Substitutions in a minibinder against a Bacillales HIT family protein

The target is a HIT family protein from Bacillales.

Target sequence: MQLEKASEKGVPLEGAGIIIPKIHRETIFDVTQEEWVATYDLLQAVKQHLDKLYEPDGYNLGWNCGEVAGQHIPHAHFHVLPRYEDELLAGKGIRYLFKGEQNKRTFRNTHNL

Starting binder sequence: MSFEDEVVGKVRVNADGETVTALLHKDSRVTFLDEDGEEIEDFDDIDDEMLQLLIIEVAEESDSPVFVPKRVRR

This is the structural model for those sequences.
């Protein structure tokens, strides 16, 4: 049975990728309006392309800004994640993993001290 | 392999004895080649430090934003 081997490596959803703005900015918060407009224009083209190739049922779009948010490459990159009705987690959005009791803050360790 | 017909730019990064080439395509996609010139199908197979260098070099080389698919074959 191949399920055990596949689950250990992680498999990105089909069509997943990143959009990288032209100018080096650490996060989206440093990106100018002009740079964002160019990134937005590419996003529209990427969506059209991915719709044709994969016919996804939806999308999650997002930026990881800062190490605590999972940014390990200090250059802004815009995640494009197609979603499909036949996923095990279909219907779960960006906040799903963060709302669980296992992610409860310890208030002293999460403040600027 | 017909990818070079659509290639409009290349960057090469060598780090810690590993070399990866990023191909900038006419349709604004970026794909990667290993040291043997073979396409890296899943960019999650690229070491994080190498990927950081590749992203910076691609951003400096490109005239526009680019899209990097995480996996290049269906």
């Amino acid at each position: 049975m191949q399920l055990e081997k596949a689950s250990e490596k992680g498999v990105p959803l089909e069509g997943a990728g990143i959009i990288i703005p032209k100018i080096h900015r650490e996060t989206i918060f440093d990106v100018t309006q002009e740079e964002w407009v160019a990134t937005y224009d590419l996003l529209q083209a990427v969506k059209q392309h991915l719709d044709k190739l994969y016919e996804p049922d939806g999308y999650n779009l997002g930026w990881n800004c800062g190490e605590v948010a999972g940014q390990h490459i200090p250059h802004a990159h815009f995640h494009v994640l197609p979603r499909y009705e036949d996923e095990l987690l279909a219907g779960k959005g960006i906040r799903y993993l963060f709302k669980g009791e296992q992610n409860k803050r310890t208030f002293r360790n999460t403040h600027n001290l | 392999m017909s990818f070079e017909d659509e290639v409009v730019g290349k960057v090469r990064v060598n780090a810690d004895g590993e070399t990866v080439t990023a191909l900038l395509h006419k349709d604004s996609r970026v794909t990667f080649l290993d040291e043997d010139g073979e396409e890296i199908e899943d960019f999650d197979d690229i070491d994080d430090e190498m990927l950081q260098l590749l992203i910076i070099e691609v951003a400096e080389e490109s005239d526009s934003p680019v899209f990097v698919p995480k996996r290049v074959r269906r």

All structures and outcomes here are computed rather than measured, with each change judged by how a predicted interface responds.

The first trial changes binder serine 28 to aspartate and serine 62 to histidine. Strand residue Ser28 grazes target Leu42, while loop residue Ser62 hydrogen-bonds to target Lys22 through a backbone group. The modelled interface deteriorates, and no reliable binding pose emerges. Histidine may be too bulky for this loop, but the added negative charge could also be responsible. The starting design remains the parent sequence.

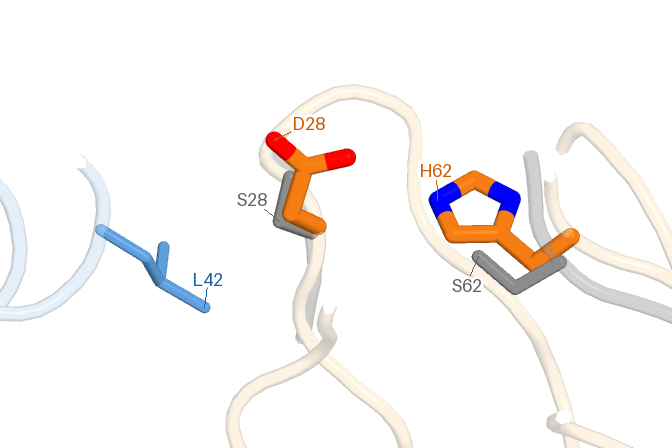
Serine 62 to histidine and serine 28 to aspartate are shown with target Leu42, with old side chains gray, new ones orange and target residues blue. Here and below, any dashes link polar atoms that lie close in one sampled model; the text counts only contacts that most of the models share.

The second trial changes alanine 59 to leucine and serine 64 to glycine. Ala59, on the binder's helix, only brushes target Ile20, Pro21, Lys22 and His75, and loop residue Ser64 brushes Lys22. The pair is expected to enhance affinity. Leu59 packs against Pro21 and Lys22 and makes a backbone hydrogen bond with Lys22, while Gly64 stays marginal. Binder Ile55 loses target Ile73 and His75, and binder Pro65 loses target Thr39. Leucine plausibly fills space that alanine leaves empty, though glycine's flexibility may contribute. Both substitutions enter the parent sequence.

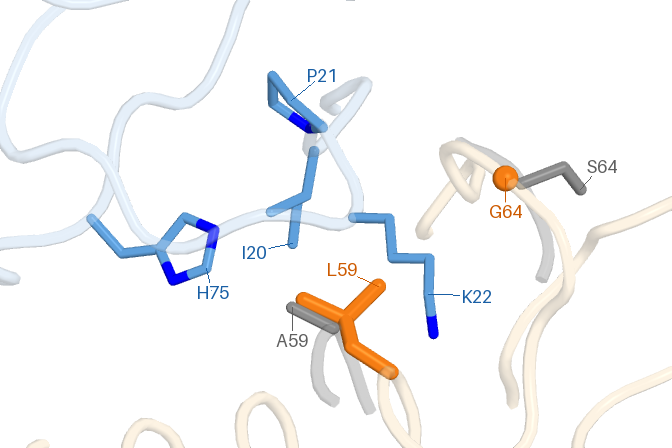
Alanine 59 to leucine and serine 64 to glycine are shown near target Ile20, Pro21, Lys22 and His75.

The third trial changes leucine 59 to tyrosine and glutamate 60 to aspartate. Leu59 rests on target Pro21 and Lys22, and its helix neighbor Glu60 hardly reaches Lys22. The calculation strongly disfavors this variant. Tyr59 keeps the backbone bond, packs against target Ile20, Lys22, Ile23 and His24, and hydrogen-bonds to His75, so the contacts do not explain the loss. The ring may fit awkwardly, or aspartate may weaken the helix.

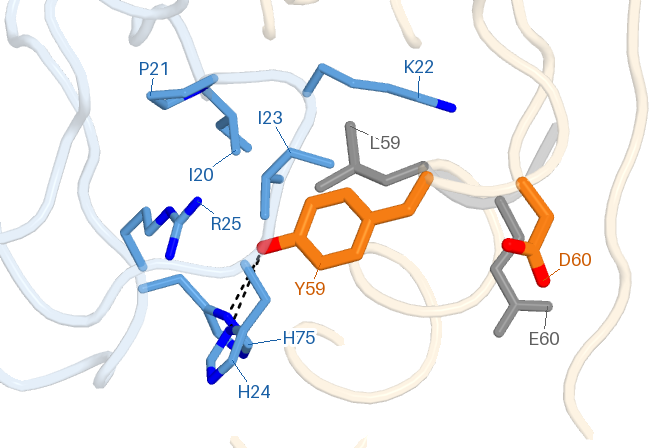
Leucine 59 to tyrosine and glutamate 60 to aspartate are shown with target Ile20 through Arg25 and His75.

The fourth trial changes serine 62 to glutamine and valine 68 to asparagine. Ser62 has its backbone bond with target Lys22, while strand residue Val68 pairs backbone to backbone with target Ile18 and packs against Ile18 and Ile20. The substitutions are predicted to destabilize the complex severely, leaving no dependable pose. Asparagine is polar and a poor strand former, so it probably suits this greasy spot badly, although Gln62 may share the blame.

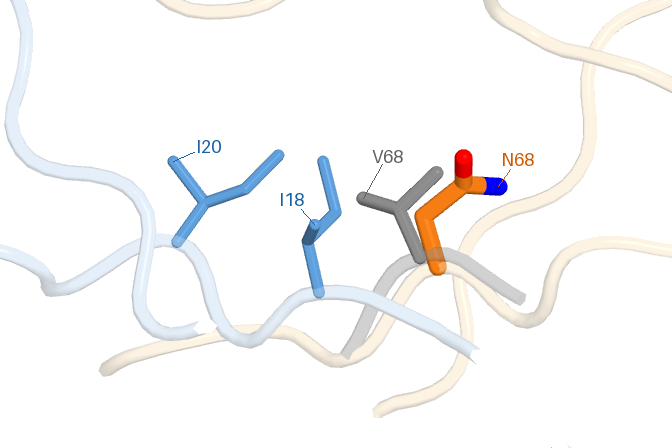
Valine 68 to asparagine is shown beside target Ile18 and Ile20.

The fifth trial changes phenylalanine 3 to leucine, phenylalanine 43 to methionine and phenylalanine 67 to valine. Phe3 has no lasting target contact, loop residue Phe43 leans on target Ile18, and strand residue Phe67 covers target Gly17, Ile18, Ile19 and Val46. Predicted affinity falls. Leu3 stays off the target and Met43 keeps Ile18, but Val67 reaches only Ile19 and Val46. Valine probably underfills the space the ring occupied.

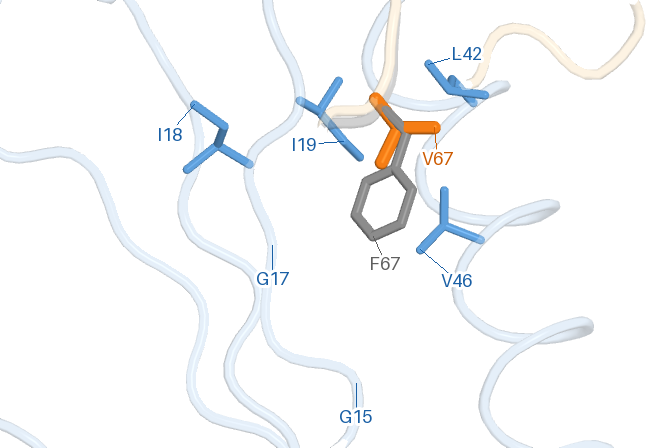
Phenylalanine 67 to valine is shown among target Gly17, Ile18, Ile19 and Val46.

The sixth trial changes aspartate 48 to leucine, leucine 59 to glutamine and phenylalanine 67 to isoleucine. Asp48, on the helix, skims target His72, Leu59 lies against target Pro21 and Lys22, and Phe67 sits between the target's strand and its Val46. The modelled interface deteriorates sharply, and the binder cannot be placed with confidence. Making one packing residue polar while shrinking another is a plausible cause, but the effects cannot be separated.

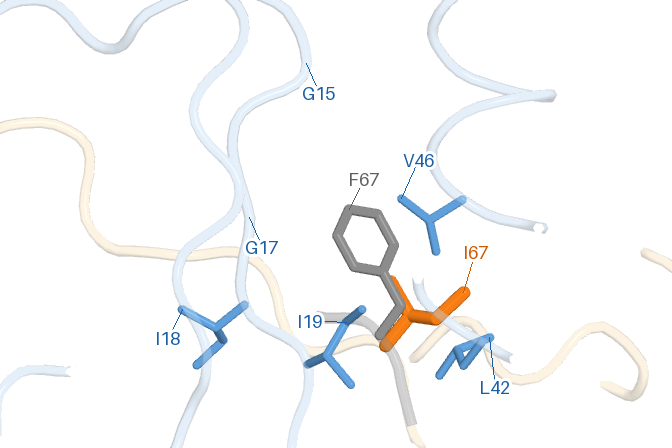
Phenylalanine 67 to isoleucine, overlaid on the parent's pose, is shown with target Gly17, Ile18, Ile19 and Val46.

The seventh trial changes phenylalanine 3 to glutamate and aspartate 48 to histidine. Phe3 makes no steady contact, and Asp48 only just reaches target His72. Expected affinity is essentially unchanged, and the parent sequence is kept. Neither new residue holds on to the target. Binder Arg29 gains target His49, while binder Leu51 and Gln52 lose target Ile73 and Pro74, respectively. Both substituted positions appear peripheral.

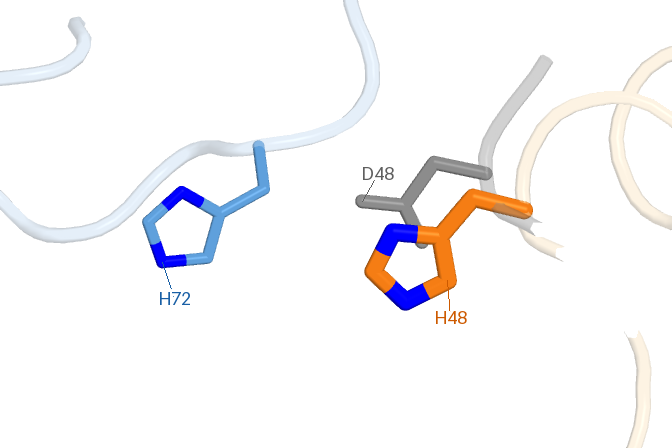
Aspartate 48 to histidine is shown near target His72.

The eighth trial changes isoleucine 55 to proline and leucine 59 to glutamine. These residues lie a helical turn apart, with Ile55 on target Ile20 and Leu59 on target Pro21 and Lys22. The pair is heavily disfavored by the calculation, which finds no convincing pose. Proline lacks the backbone hydrogen a helix needs and may distort it, while glutamine makes the packing face more polar.

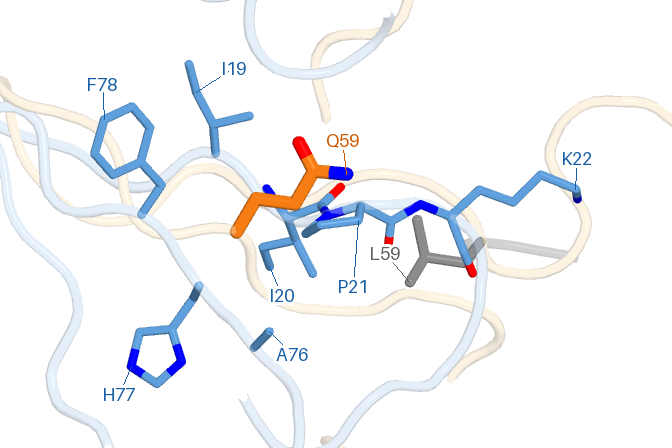
Leucine 59 to glutamine, overlaid on the parent's pose, is shown with target Ile20, Pro21 and Lys22.

The ninth trial changes isoleucine 55 to leucine, leucine 59 to isoleucine and aspartate 63 to tyrosine. Ile55 meets target Ile20, Leu59 meets target Pro21 and Lys22, and loop residue Asp63 grazes Lys22. This set is expected to reduce affinity greatly. Leu55 keeps Ile20, Ile59 trades Pro21 for Ile20 while retaining Lys22, and Tyr63 stays marginal. Such modest shifts do not account for the result, though side-chain branching or the lost negative charge near Lys22 could matter.

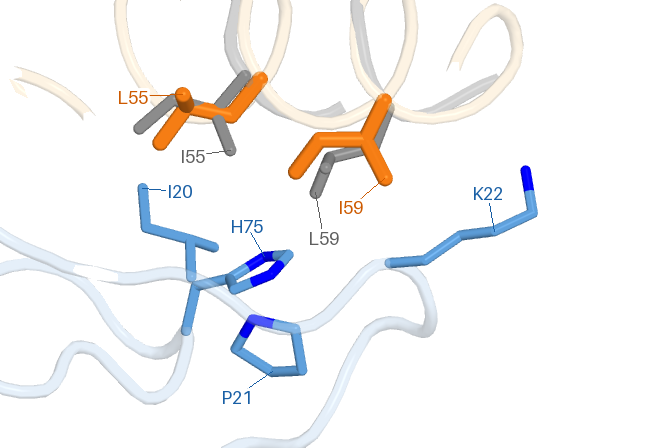
Leucine 59 to isoleucine and isoleucine 55 to leucine are shown with target Ile20, Pro21, Lys22 and His75.

The tenth trial changes aspartate 45 to tryptophan and proline 65 to glutamate, both in loops. Asp45 forms a salt bridge with target Lys9, and Pro65 packs against Ala38 and Leu42 on a target helix. The predicted complex is much less stable, and the pose shifts. Trp45 makes no lasting contact, and Glu65 keeps only Ala38. Binder Phe43, Gln52 and Lys70 lose their packing on target Ile18, Pro74 and Ala16, respectively. Removing the ion pair and putting a charge on a nonpolar patch probably both hurt.

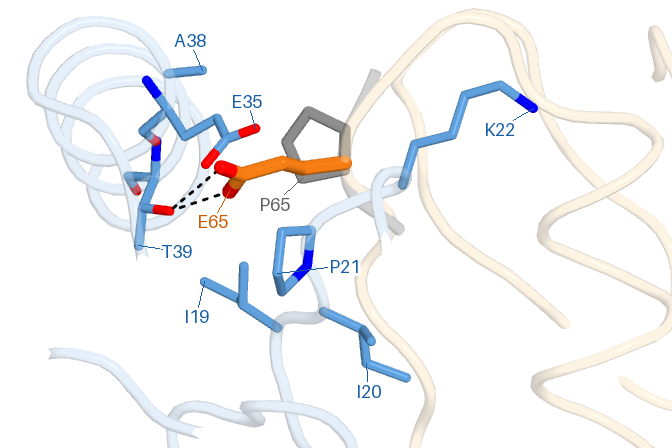
Proline 65 to glutamate is shown near target Pro21, Glu35, Ala38 and Thr39.

The eleventh trial changes methionine 1 to phenylalanine, leucine 59 to methionine and lysine 70 to alanine. Met1 has no steady contact, Leu59 sits on target Pro21 and Lys22, and loop residue Lys70 packs on target Pro12 and Ala16, pairing with the Ala16 backbone. The modelled interface improves. Phe1 reaches target His49, Met59 packs on Ile20 and Lys22 with the backbone bond intact, and Ala70 keeps the lysine's contacts. Binder Ile55 regains target His75 and binder Pro65 picks up target Pro21 and Thr39, although binder Phe67 loses target Ile19. The new ring and methionine's flexibility may both help, but neither is tested alone. All three substitutions join the parent sequence.

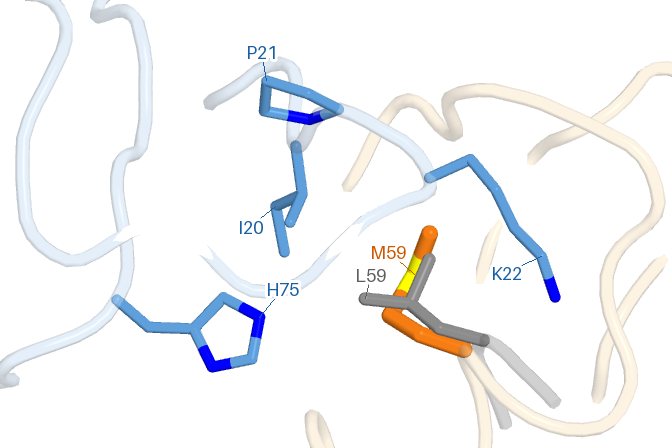
Leucine 59 to methionine is shown with target Ile20, Pro21, Lys22 and His75.

The twelfth trial changes aspartate 48 to valine and proline 69 to histidine. Asp48 skims target His72 and Ile73, and strand residue Pro69 skims target Ala16 and Gly17. Computed affinity drops steeply. Val48 remains marginal, while His69 packs on target Gly15 and Tyr54 and hydrogen-bonds to Tyr54. Binder Phe67 recovers target Ile19, but binder Pro65 loses target Pro21 and Thr39, and binder Ala70 loses target Pro12. Proline may hold the strand in a shape that seats its neighbors.

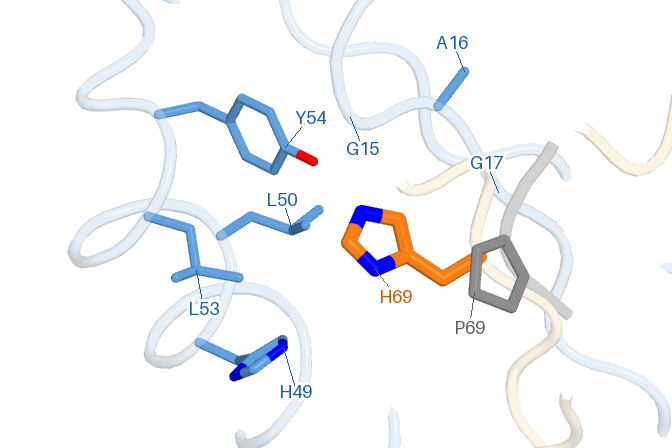
Proline 69 to histidine is shown near target Gly15, Ala16, Gly17 and Tyr54.

The thirteenth trial changes phenylalanine 1 to leucine and isoleucine 55 to phenylalanine. Phe1 rests on target His49, and Ile55 on target Ile20 and His75. The calculation goes strongly against the pair. Leu1 lets go of His49, whereas Phe55 extends its packing to target Ile18 and Ile73, and binder Phe67 regains target Ile19. The ring at 55 may crowd the interface, or the lost His49 contact may be costly.

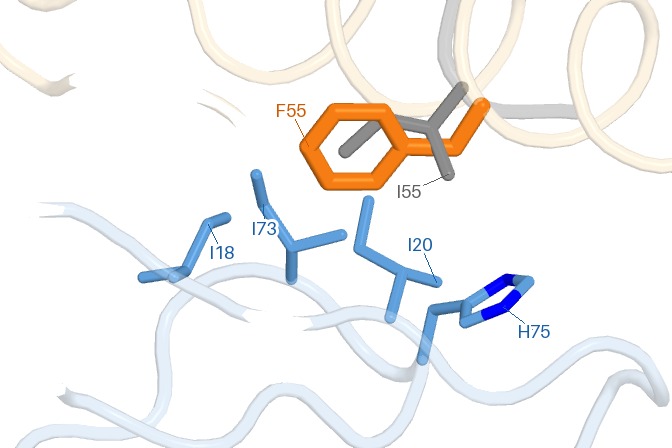
Isoleucine 55 to phenylalanine is shown among target Ile18, Ile20, Ile73 and His75.

The fourteenth trial changes leucine 33 to glutamate and phenylalanine 67 to leucine. Strand residue Leu33 has no stable target contact, while Phe67 covers target Gly17, Ile18 and Val46. A large loss of affinity is predicted. Glu33 stays off the target and Leu67 retains only Val46, although binder Asp48 now packs on target Ile73. As with valine, a smaller side chain seems unable to replace the flat ring, but Glu33 could also disturb the binder's fold.

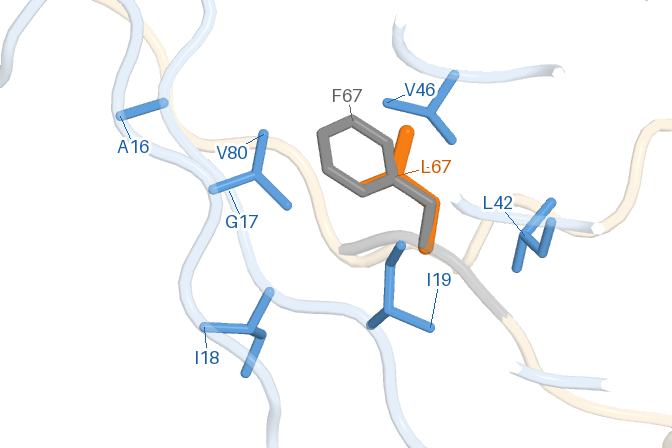
Phenylalanine 67 to leucine is shown with target Gly17, Ile18, Ile19 and Val46.

The fifteenth trial changes glutamate 4 to serine, glutamine 52 to glutamate and proline 69 to alanine. Glu4 has no lasting contact, helix residue Gln52 packs on target Ile73 and Pro74, and Pro69 brushes target Ala16 and Gly17. The modelled interface deteriorates badly, with no trustworthy pose. A charge against nonpolar residues could be costly, as could losing proline's rigidity.

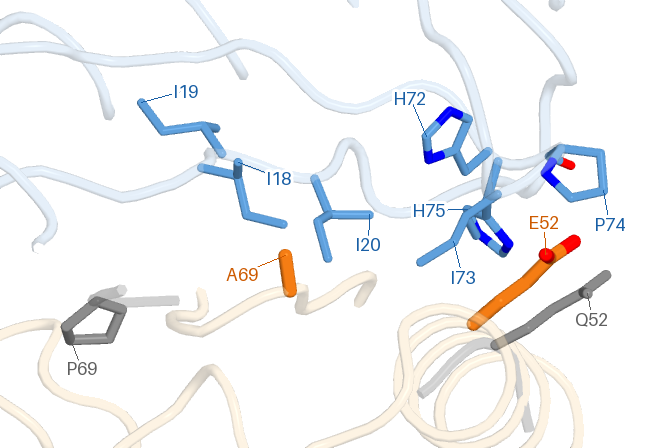
Glutamine 52 to glutamate and proline 69 to alanine, overlaid on the parent's pose, are shown with target Ile18, Ile73 and Pro74.

The sixteenth trial changes aspartate 45 to glutamine, methionine 59 to glutamate and glutamate 60 to tryptophan. Asp45 pairs with target Lys9, Met59 packs on target Ile20 and Lys22, and Glu60 grazes Lys22. Together they are predicted to destabilize the complex greatly, and its pose is uncertain. Glutamate might seem a good partner for Lys22, but position 59 appears to favor nonpolar packing. Losing the Asp45 charge and adding a bulky tryptophan may compound the problem.

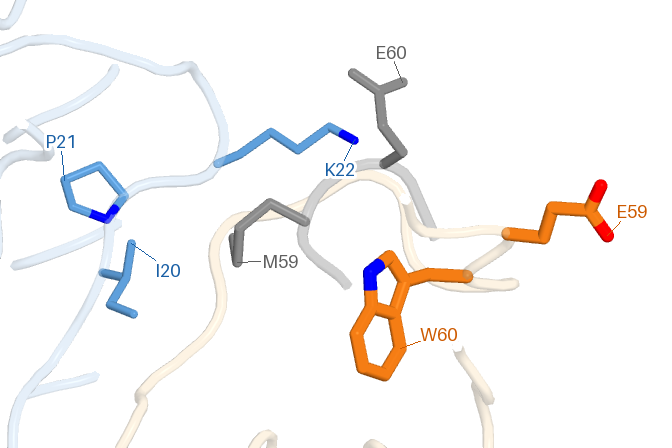
Methionine 59 to glutamate and glutamate 60 to tryptophan, overlaid on the parent's pose, are shown with target Ile20, Pro21 and Lys22.

The seventeenth trial changes aspartate 48 to methionine, valine 66 to methionine and alanine 70 to histidine. Asp48 skims target His72 and Ile73, strand residue Val66 packs and pairs backbones with target Ile20, and Ala70 lies on target Pro12 and Ala16. The variant is disfavored by the calculation. Met48 packs on His72 and Ile73 and His70 keeps alanine's contacts, but Met66 retains only its backbone bond. Binder Phe67 gains target Ile19, while binder Pro65 loses target Pro21. Valine's compact, strand-favoring shape probably suits position 66 better.

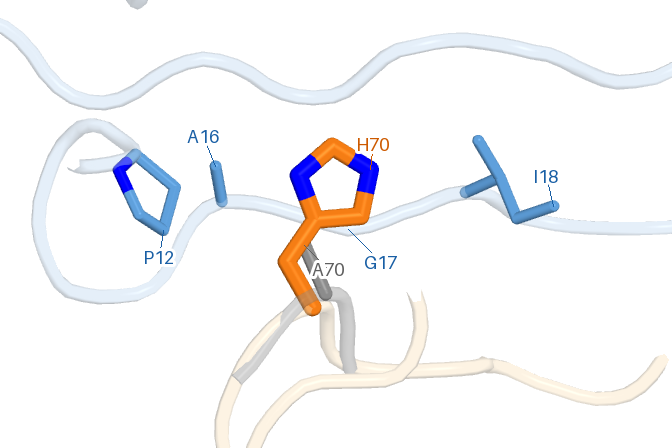
Alanine 70 to histidine is shown near target Pro12, Ala16, Gly17 and Ile18.

The eighteenth trial changes isoleucine 55 to alanine, isoleucine 56 to arginine and proline 65 to methionine. Ile55 contacts target Ile20 and His75, its helix neighbor Ile56 has no steady contact, and Pro65 nestles among target Pro21, Ala38, Thr39 and Leu42. Expected affinity falls drastically, and no pose is well supported. Alanine may leave a gap and methionine may loosen the loop, while arginine could unsettle the binder itself.

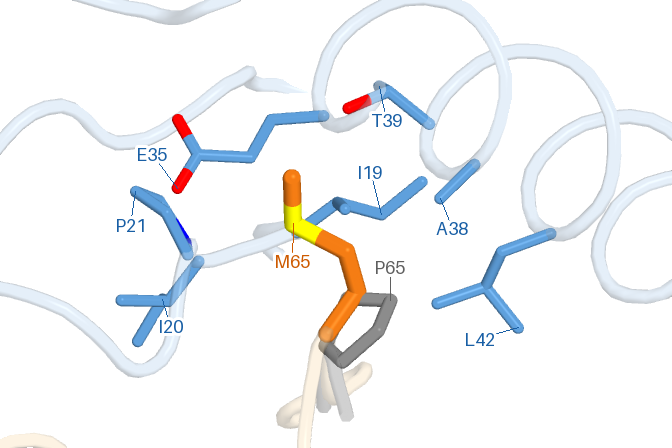
Proline 65 to methionine is shown with target Pro21, Ala38, Thr39 and Leu42.

The nineteenth trial changes aspartate 45 to glutamine and phenylalanine 67 to tyrosine. Asp45 makes the salt bridge with target Lys9, and Phe67 packs on target Gly17, Ile18 and Val46. The pair is expected to reduce affinity. Gln45 loses contact, while Tyr67 trades Ile18 for Ile19 and hydrogen-bonds to the backbone of target Gly15. Binder Asp48 also gains target Ile73. The new bond apparently does not make up for the lost salt bridge or the altered ring packing.

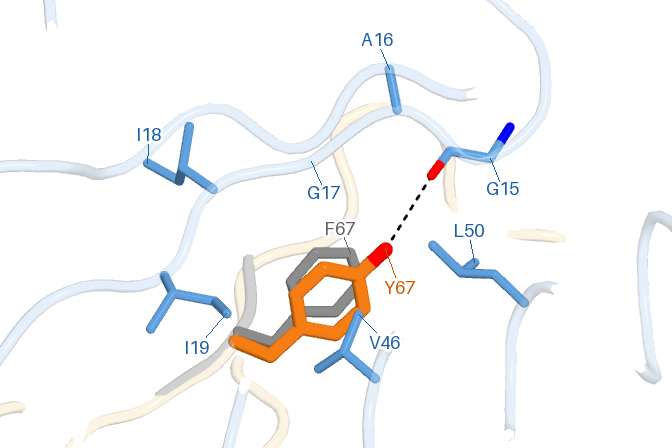
Phenylalanine 67 to tyrosine is shown with target Gly15, Gly17, Ile19 and Val46.

The best design overall comes from the eleventh trial and carries Phe1, Met59, Gly64 and Ala70. The calculation favors it far above the starting design and predicts its interface with confidence.

Final binder sequence: FSFEDEVVGKVRVNADGETVTALLHKDSRVTFLDEDGEEIEDFDDIDDEMLQLLIIEVMEESDGPVFVPARVRR

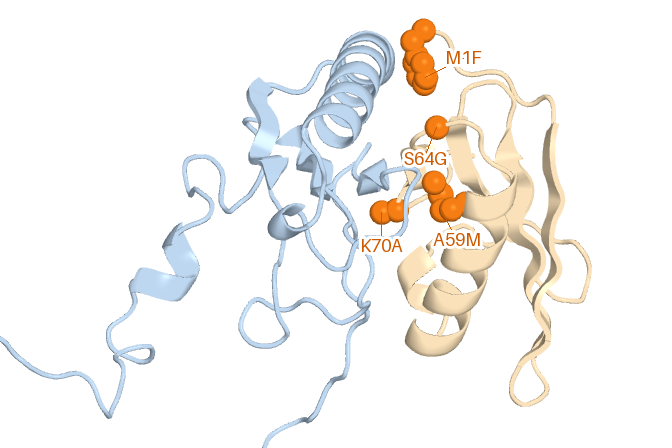
The whole final complex is shown with the target pale blue, the binder pale orange and side chains that differ from the start as orange spheres.

Although substitutions were always tested in groups, the predictions favor a consistent arrangement. A binder strand pairs with the target backbone, using Val66 against Ile20 and Val68 against Ile18, and continuing with Ala70 against Ala16. Between the valines, phenylalanine at 67 covers target Gly17, Ile18 and Val46, and every variant replacing it fares worse. The flanking prolines are worth keeping, particularly Pro65 against target Ala38 and Leu42.

On the binder's helix, the predictions favor Leu51 and neutral Gln52 against target Ile73, isoleucine at 55 against target Ile20 and His75, and methionine or leucine at 59 beside target Lys22. Around the edges, they favor a small serine at 62, acidic Asp42 and Asp45 facing target Lys9, and possibly an aromatic ring at position 1 against target His49. They argue against polar or charged groups on the nonpolar patches, proline within the helix, and large rings at 55 or 59, even when those rings add contacts.